# Shaping a minibinder against YncA

The target is L-amino acid N-acyltransferase YncA from Actinomycetes.

Target sequence: MTNEHAPAIEETPAAPAQYVIRAATAEDATGIAEAHVSSWQTAYRGLLPQALLDGLSVERRTVQWQRDIHSGNFDVHVATDPAGHVGGFIATGRSRDDDTAETVGELIAIYLRPQLWSLGLGGRLHAAGIAGLATRFEQATLWVLDGNARSRAFYERQGWQPDGTVKRNTIGDAEVVEVRYRRRFDGHAQNA

Starting minibinder: MTLRDFLRERGFSDDFIDYLRDFFRDNGLDFDFDDEEYDEDELERMYEDFIDLFFFFFSRQFSK

Co-folded model of the target and the binder:
């Protein structure tokens, strides 16, 4: 019987105050992939098919994060504890949407290990990612599920607002709605 | 077997398989779910790629 999950008491996360935010290197890719996959499996339990969630691979995701970090395709920051364990990450870069100018960035992903949610670390990661975006772009976008009230509340508190763009899909009779958010980086929120 | 048959065996409903087809098509990936037949090794590789592609495109639309 293969058991890759350690007992919960074996790897208790450090307190949020012990985490530091820094630029990622390719050596962080496994920790990033672990945080990414575990966050997805927790966040989407009951919303996406379990077979899909079980098929997520830390190994395959590690290879892709190594490539993205080495190539510089994304600006990636990690939150690490004193032992170097990754508690979360943020990835930012150029917008991948067809309707945006080259002056538009994107918050591509921000994830924390589930045990670290709602403890302020997300705001610190977000601040690092925004600082990087603001040096390169005039504004940025992100996409979030309409039904994800917690994430939308987080982004709204961080100065993001819906920009009016929505994607609507269905799974059987259930509607899947994705909302695009936008934030400007001009130094003064009053500049309209 | 077809890709749809393979996904059914893995517990995906037809409703979700239809969603995946439309999802990938909307992202420029037009896979054949219903007509072409593939051997099992091909289907295993395609399945892993489908999971990674869905994770890639869907996660850019969902952040936390």
């Amino acid at each position: 019987m293969t058991n890759e999950h350690a007992p919960a008491i074996e790897e208790t996360p450090a307190a949020p105050a012990q985490y530091v935010i820094r630029a990622a290197t390719a050596e962080d890719a496994t920790g990033i992939a672990e945080a990414h996959v575990s966050s997805w499996q927790t966040a989407y339990r009951g919303l996406l098919p379990q077979a899909l969630l079980d098929g997520l691979s830390v190994e395959r995701r590690t290879v892709q994060w190594q490539r993205d970090i080495h190539s510089g395709n994304f600006d990636v920051h990690v939150a690490t504890d004193p032992a170097g364990h990754v508690g979360g990450f943020i990835a930012t870069g150029r917008s991948r949407d067809d309707d945006t100018a080259e002056t538009v960035g994107e918050l591509i992903a921000i994830y924390l290990r589930p045990q670290l949610w709602s403890l302020g670390l997300g705001g610190r990661l977000h601040a690092a990612g925004i600082a990087g975006l603001a040096t390169r772009f005039e504004q940025a976008t992100l996409w979030v599920l309409d039904g994800n009230a917690r994430s939308r509340a987080f982004y709204e508190r961080q100065g993001w607002q819906p920009d009016g763009t929505v994607k609507r899909n269905t799974i059987g009779d259930a509607e899947v709605v994705e909302v695009r958010y936008r934030r400007r980086f001009d130094g003064h929120a009053q500049n309209a | 077997m077809t890709l749809r048959d393979f996904l059914r065996e893995r517990g995906f409903s037809d409703d979700f398989i239809d969603y995946l087809r439309d999802f990938f098509r909307d992202n420029g990936l037009d896979f054949d779910f219903d007509d072409e037949e593939y051997d099992e090794d091909e289907l295993e590789r395609m399945y892993e790629d489908f999971i990674d592609l869905f994770f890639f495109f869907f996660s850019r639309q969902f952040s936390k």

All structures and binding changes here were predicted by a computational model, and none was measured.

## Helix 2 and the hydrophobic face of helix 3

The first step applied F16H+D26S to the starting design, and the variant was predicted to be a much weaker binder. In helix 2, binder F16 had rested against target L48, P49, L52 and I171, while D26 only grazed target N169. The variant could not be placed reliably. A polar histidine probably suited that nonpolar patch poorly, although the changes were not tested separately.

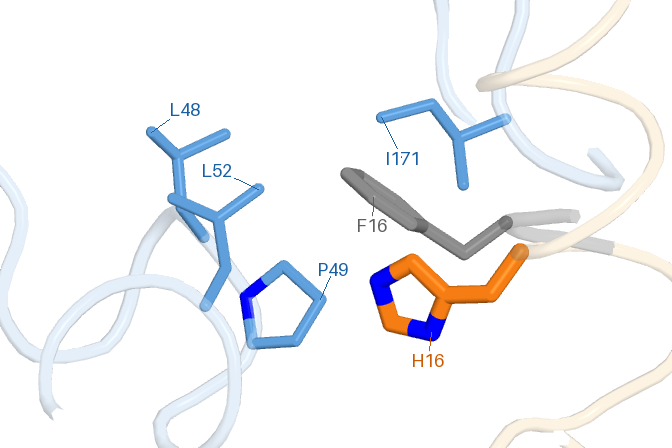
F16H overlaid on the earlier pose near target L48, P49, L52 and I171, with the old side chain gray, the new one orange and target residues blue. Here and below, any dashes link polar atoms that lie close in one sampled model; the description keeps to bonds found in a majority of the models.

The F55M+Q61Y variant gained predicted affinity. Both changes lay in helix 3. The flexible M55 kept the phenylalanine's contacts with target H36, W40, L56 and R61. Y61 touched target W143, as glutamine had, and also reached E178. Its broad ring may have helped, but neither change could be credited alone. This variant became the parent, the best design so far and the base for further changes.

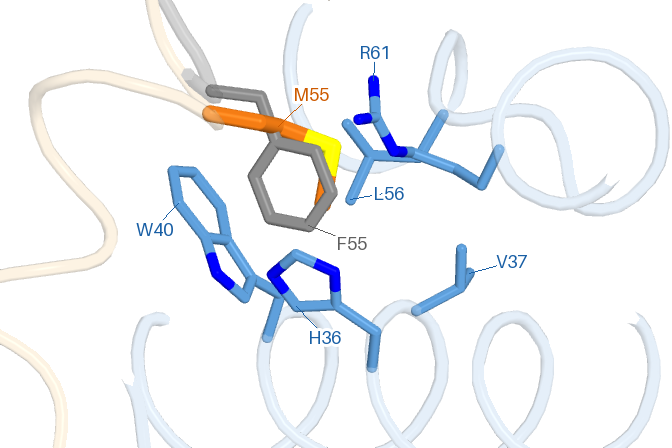
F55M among target H36, V37, W40, L56 and R61.

Versus the parent, D52T+F54A was predicted to bind far worse. In helix 3, binder D52 had formed salt bridges with target R60 and R61, and F54 had nestled against target W40, L48 and L52. No dependable pose emerged. Losing either the charge or the large hydrophobic ring could have been responsible.

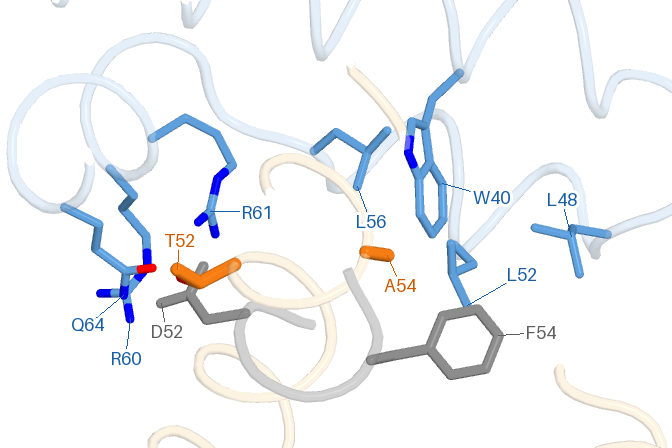
F54A and D52T overlaid on the earlier pose, near target W40, L48, L52, R60 and R61.

D22S+F54Q also bound much more weakly in the model, again without a reliable pose. Binder D22, in helix 2, had only brushed target N169. Suspicion therefore fell on position 54, where glutamine offered a polar amide to a hydrophobic surface.

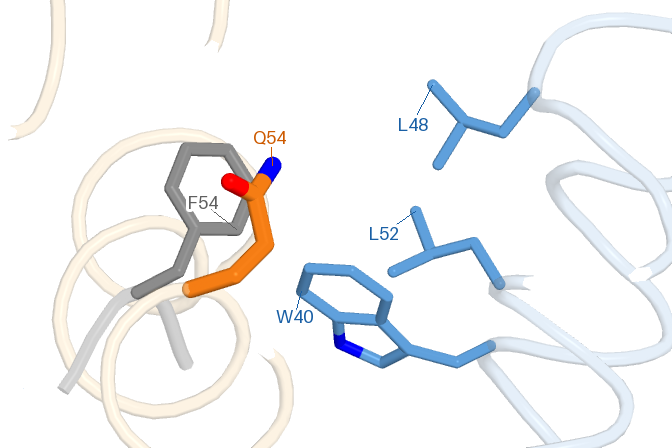
F54Q beside target W40, L48 and L52.

## Around target R96 and the K167 strand

Built next from the parent, F23L+F56Y was by far the weaker binder in the prediction. In helix 2, binder position 23 lost its faint contact with target E178. In helix 3, F56 had leaned on target F74 and R96, which tyrosine hardly reached. Binder F16 also left target L48, and Y61 left target W143, suggesting a disturbance beyond the changed sites.

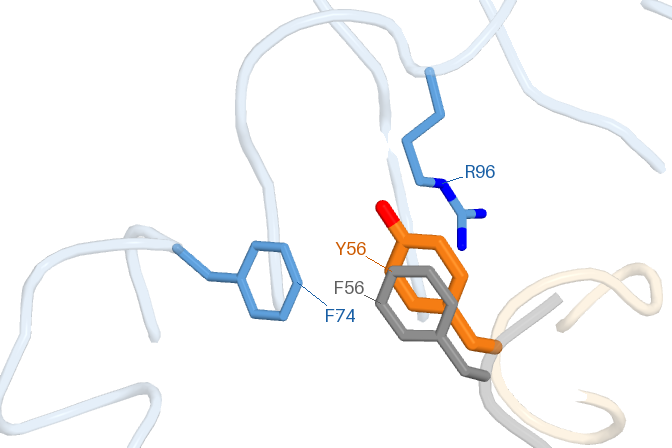
F56Y with target F74 and R96.

The R60V variant lost a great deal of predicted affinity. Binder R60, in helix 3, had formed a salt bridge with target D97 and met target W143 through both packing and a backbone hydrogen bond. With valine, the pose became uncertain. Arginine's reach and charge apparently outweighed any repulsion from nearby target R96 and K167, and valine is also a poorer helix former.

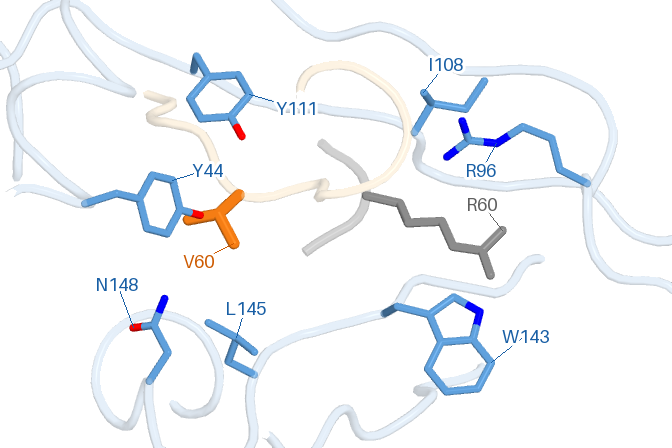
R60V overlaid on the earlier pose, near target R96, Y111, W143 and L145.

N27Y was predicted to bind about as well as the parent. In helix 2, the tyrosine turned a glancing contact with target K167 into a hydrogen bond. However, binder Y61 lost target E178, and binder K64 lost its backbone bond to target I110. These effects may have cancelled, and the parent stayed.

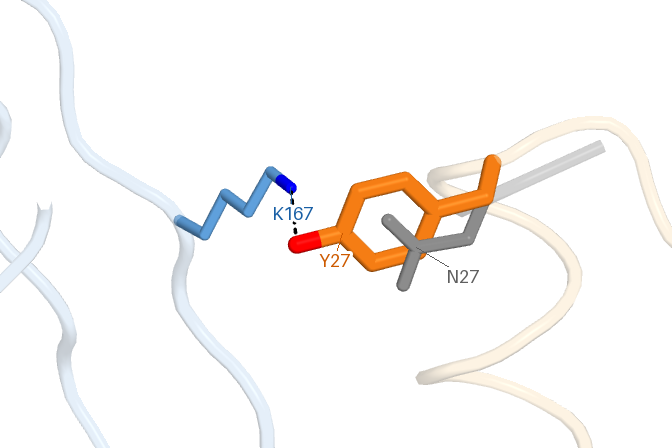
N27Y next to target K167.

With Y19F+E48L, the modelled binding was tighter. In helix 2, binder F19 kept the tyrosine's contacts with target N169, I171 and V176, but not T170. In helix 3, binder L48 still lay against target R60, without the glutamate's salt bridge. That bridge was evidently dispensable in this pairing, perhaps because leucine could cover the nonpolar stem of the arginine. Both changes were carried forward.

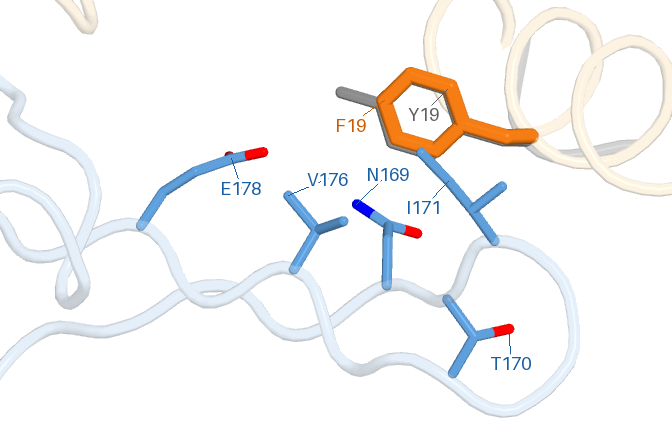
Y19F beside target N169, T170, I171, V176 and E178.

## Helix 3 and the C-terminal tail

Y47F+K64M was made from this new parent and was predicted to be the stronger binder. In helix 3, binder F47 settled onto target A51, which tyrosine had only skimmed. In the tail, M64 retained the backbone bond to target I110, added packing against target I110, L112 and F154, and made a backbone hydrogen bond to target W117. An uncharged methionine plausibly suited these hydrophobic neighbours better than lysine. The pair became the parent.

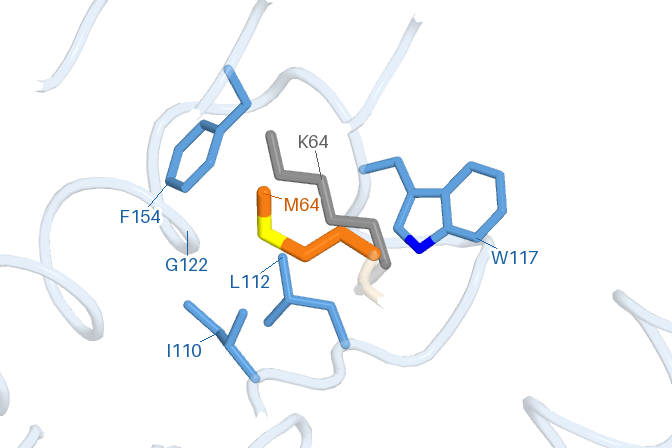
K64M among target I110, L112, W117 and F154.

The D26H+Y61N variant lost predicted affinity. Binder position 26 merely traded a marginal contact with target N169 for one with K167. Y61 had covered target W143, L145 and E178 and hydrogen-bonded to E178, whereas N61 bonded to the backbone of target W143 and touched Y155. Binder S59 also lost target Y111. The smaller amide probably could not replace the ring's packing.

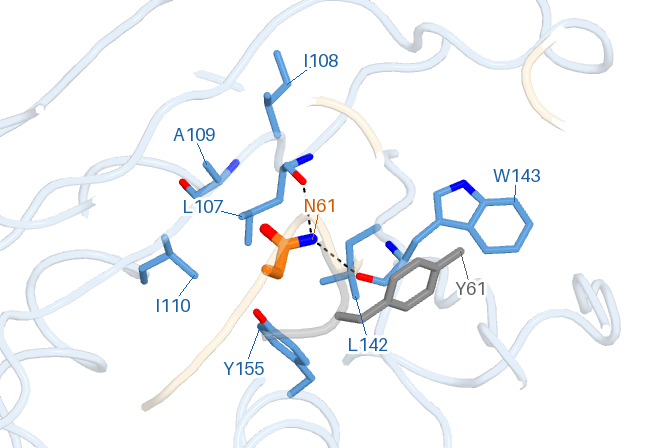
Y61N, with the old binder overlaid on the new pose, near target I108, I110, W143 and Y155.

Against the parent, F54H+F62I was computed to bind far worse. Binder F54 had occupied the target patch of W40, L48 and L52, and F62, late in helix 3, had sat among target W40, A43, Y44 and Y111. The variant had no trustworthy pose. Histidine's polarity, isoleucine's branched shape or both may have spoiled the fit.

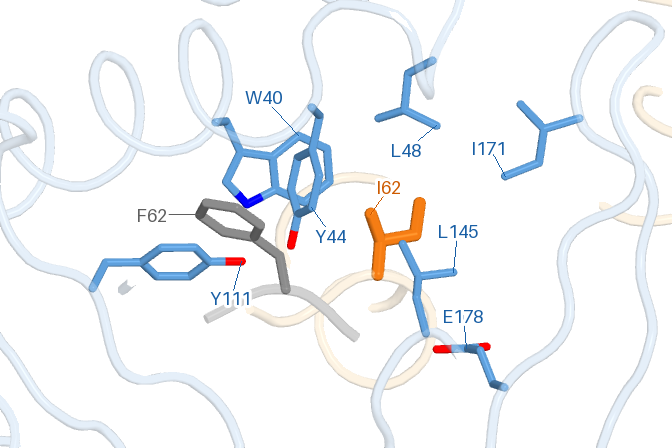
F62I near target W40, Y44, L48, Y111 and L145.

D52S+F62H was likewise expected to bind much more weakly, and its position on the target was unresolved. Serine could not maintain binder D52's salt bridge to target R60, and histidine made position 62 more polar where it had faced aromatic rings. Each position had now featured twice in a large loss, though always with a partner change.

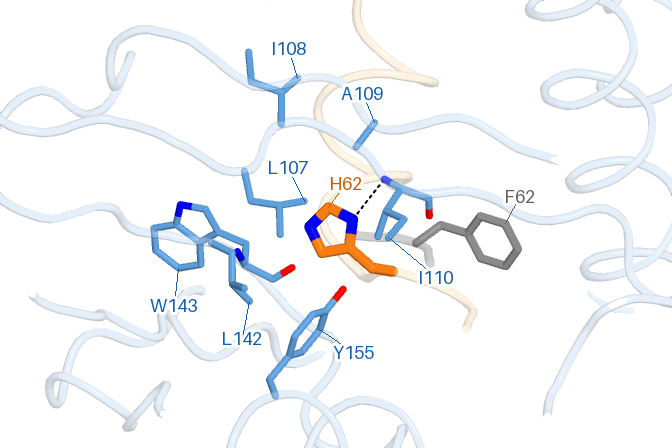
F62H shown with target I108, A109, I110, W143 and Y155.

## Helix 1 and the packing of helices 2 and 3

The next step introduced F6W, giving a weaker predicted binder than the parent. Neither residue at this helix 1 position touched the target consistently, so direct contacts did not explain the result. Elsewhere, binder F47, I51 and F58 lost target A51, L52 and L145, respectively, while other contacts formed. The bulkier ring may have shifted the binder's own helices.

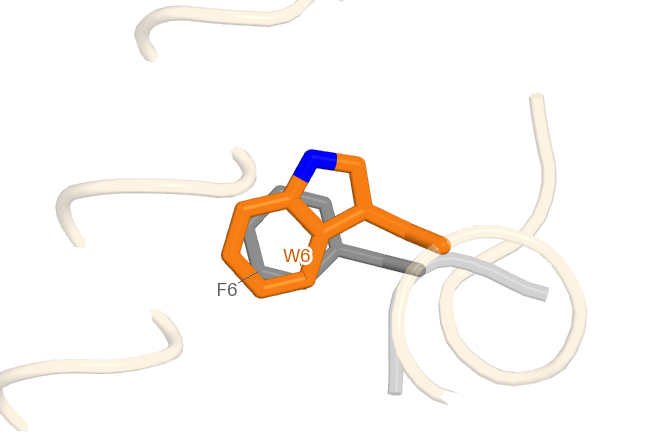
F6W, with no target residue close enough to be drawn.

The F19Q+F56W variant suffered a large drop in predicted affinity. Binder F19 had lain on target N169 and I171, but glutamine only brushed T170 and G172. W56 exchanged packing on target F74 for a backbone hydrogen bond to target R96. Binder D15 and F16 lost contacts too, consistent with helix 2 loosening once its ring at position 19 was gone.

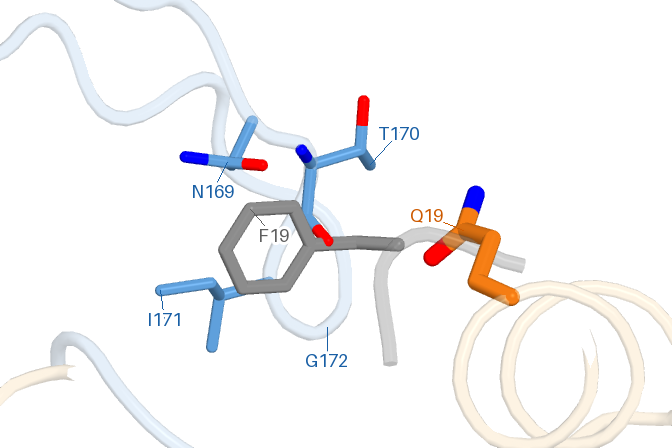
F19Q beside target N169, T170, I171 and G172.

Compared with the parent, F58A was predicted to bind better. In helix 3, binder F58 had contacted target W40, Y44 and L145, while alanine kept only W40. Binder F62 now took up target L145 and made a backbone hydrogen bond to Y44, giving up A43 and Y111. Binder Y61 switched its hydrogen bond from target E178 to K167. Removing a ring may have let these neighbours settle more comfortably. F58A joined the parent.

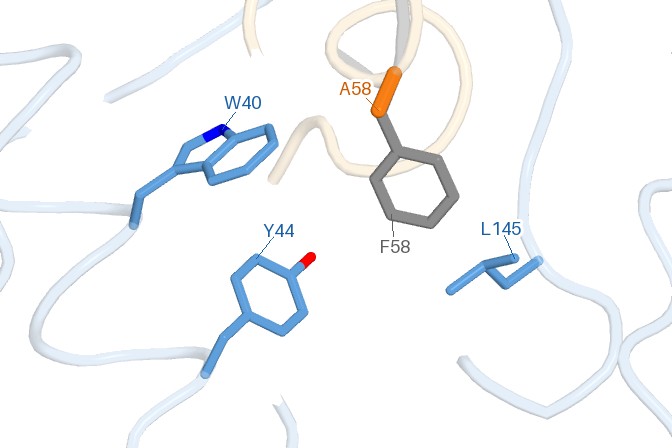
F58A facing target W40, Y44 and L145.

With D15N+I51L, the computed binding was much weaker. In helix 2, binder N15 kept target G172 and hydrogen-bonded to D173, but no longer touched I171. In helix 3, L51 kept target L52 and G55 but lost L56, and binder F47 slipped off target A51. Both changes looked conservative, yet together they seemed to erode hydrophobic packing that the new hydrogen bond could not replace.

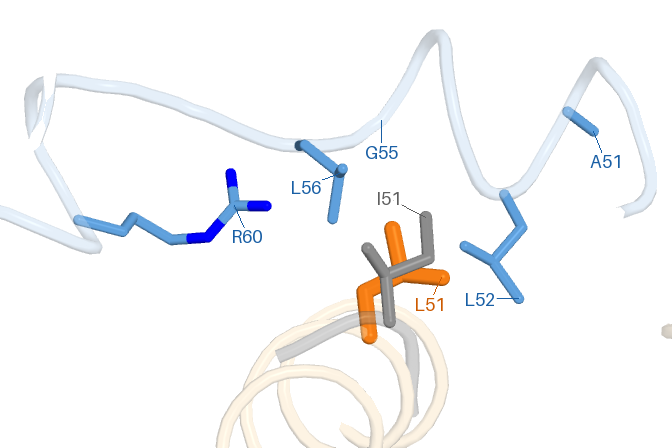
I51L near target A51, L52, G55, L56 and R60.

## What the target wants from a binder

The best design combined Y19F+Y47F+E48L+F55M+F58A+Q61Y+K64M. It had a confidently modelled interface and was predicted to bind far better than the start.

Final sequence: MTLRDFLRERGFSDDFIDFLRDFFRDNGLDFDFDDEEYDEDELERMFLDFIDLFMFFASRYFSM

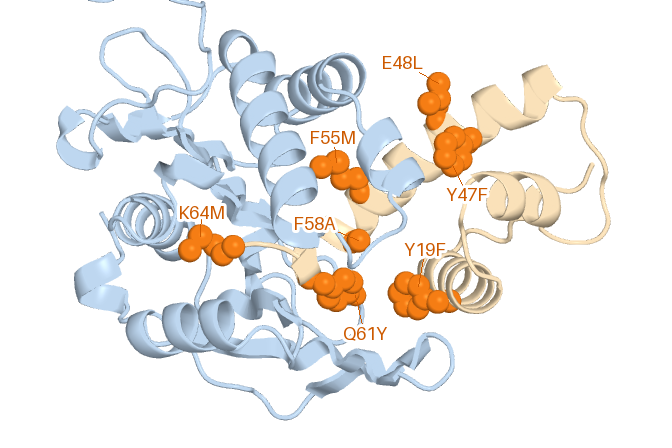
The whole final complex, with the target pale blue, the binder pale orange and side chains that differ from the start as orange spheres.

The predictions favored hydrophobic cover for target W40, Y44, L48, L52, L56 and I171, supplied by binder F16, F19, I51, F54, M55 and F62. They also favored designs with tyrosine at binder position 61 against target W143, methionine at 64 against target I110 and F154, and nonpolar residues at 47 and 48. Most of these preferences came from paired changes, so individual contributions remained uncertain.

Single changes gave the clearest evidence on two binder positions: 58 did better with a small alanine, and 60 did far better with arginine, which paired with target D97 and E106 in the final model. The predictions also favored keeping binder D52 opposite target R60.

They argued against polar replacements for the binder's rings at 16, 19, 54 and 62, and against bulkier rings at 6 and 56. An added hydrogen bond was no guarantee of better predicted binding, especially when packing was lost elsewhere.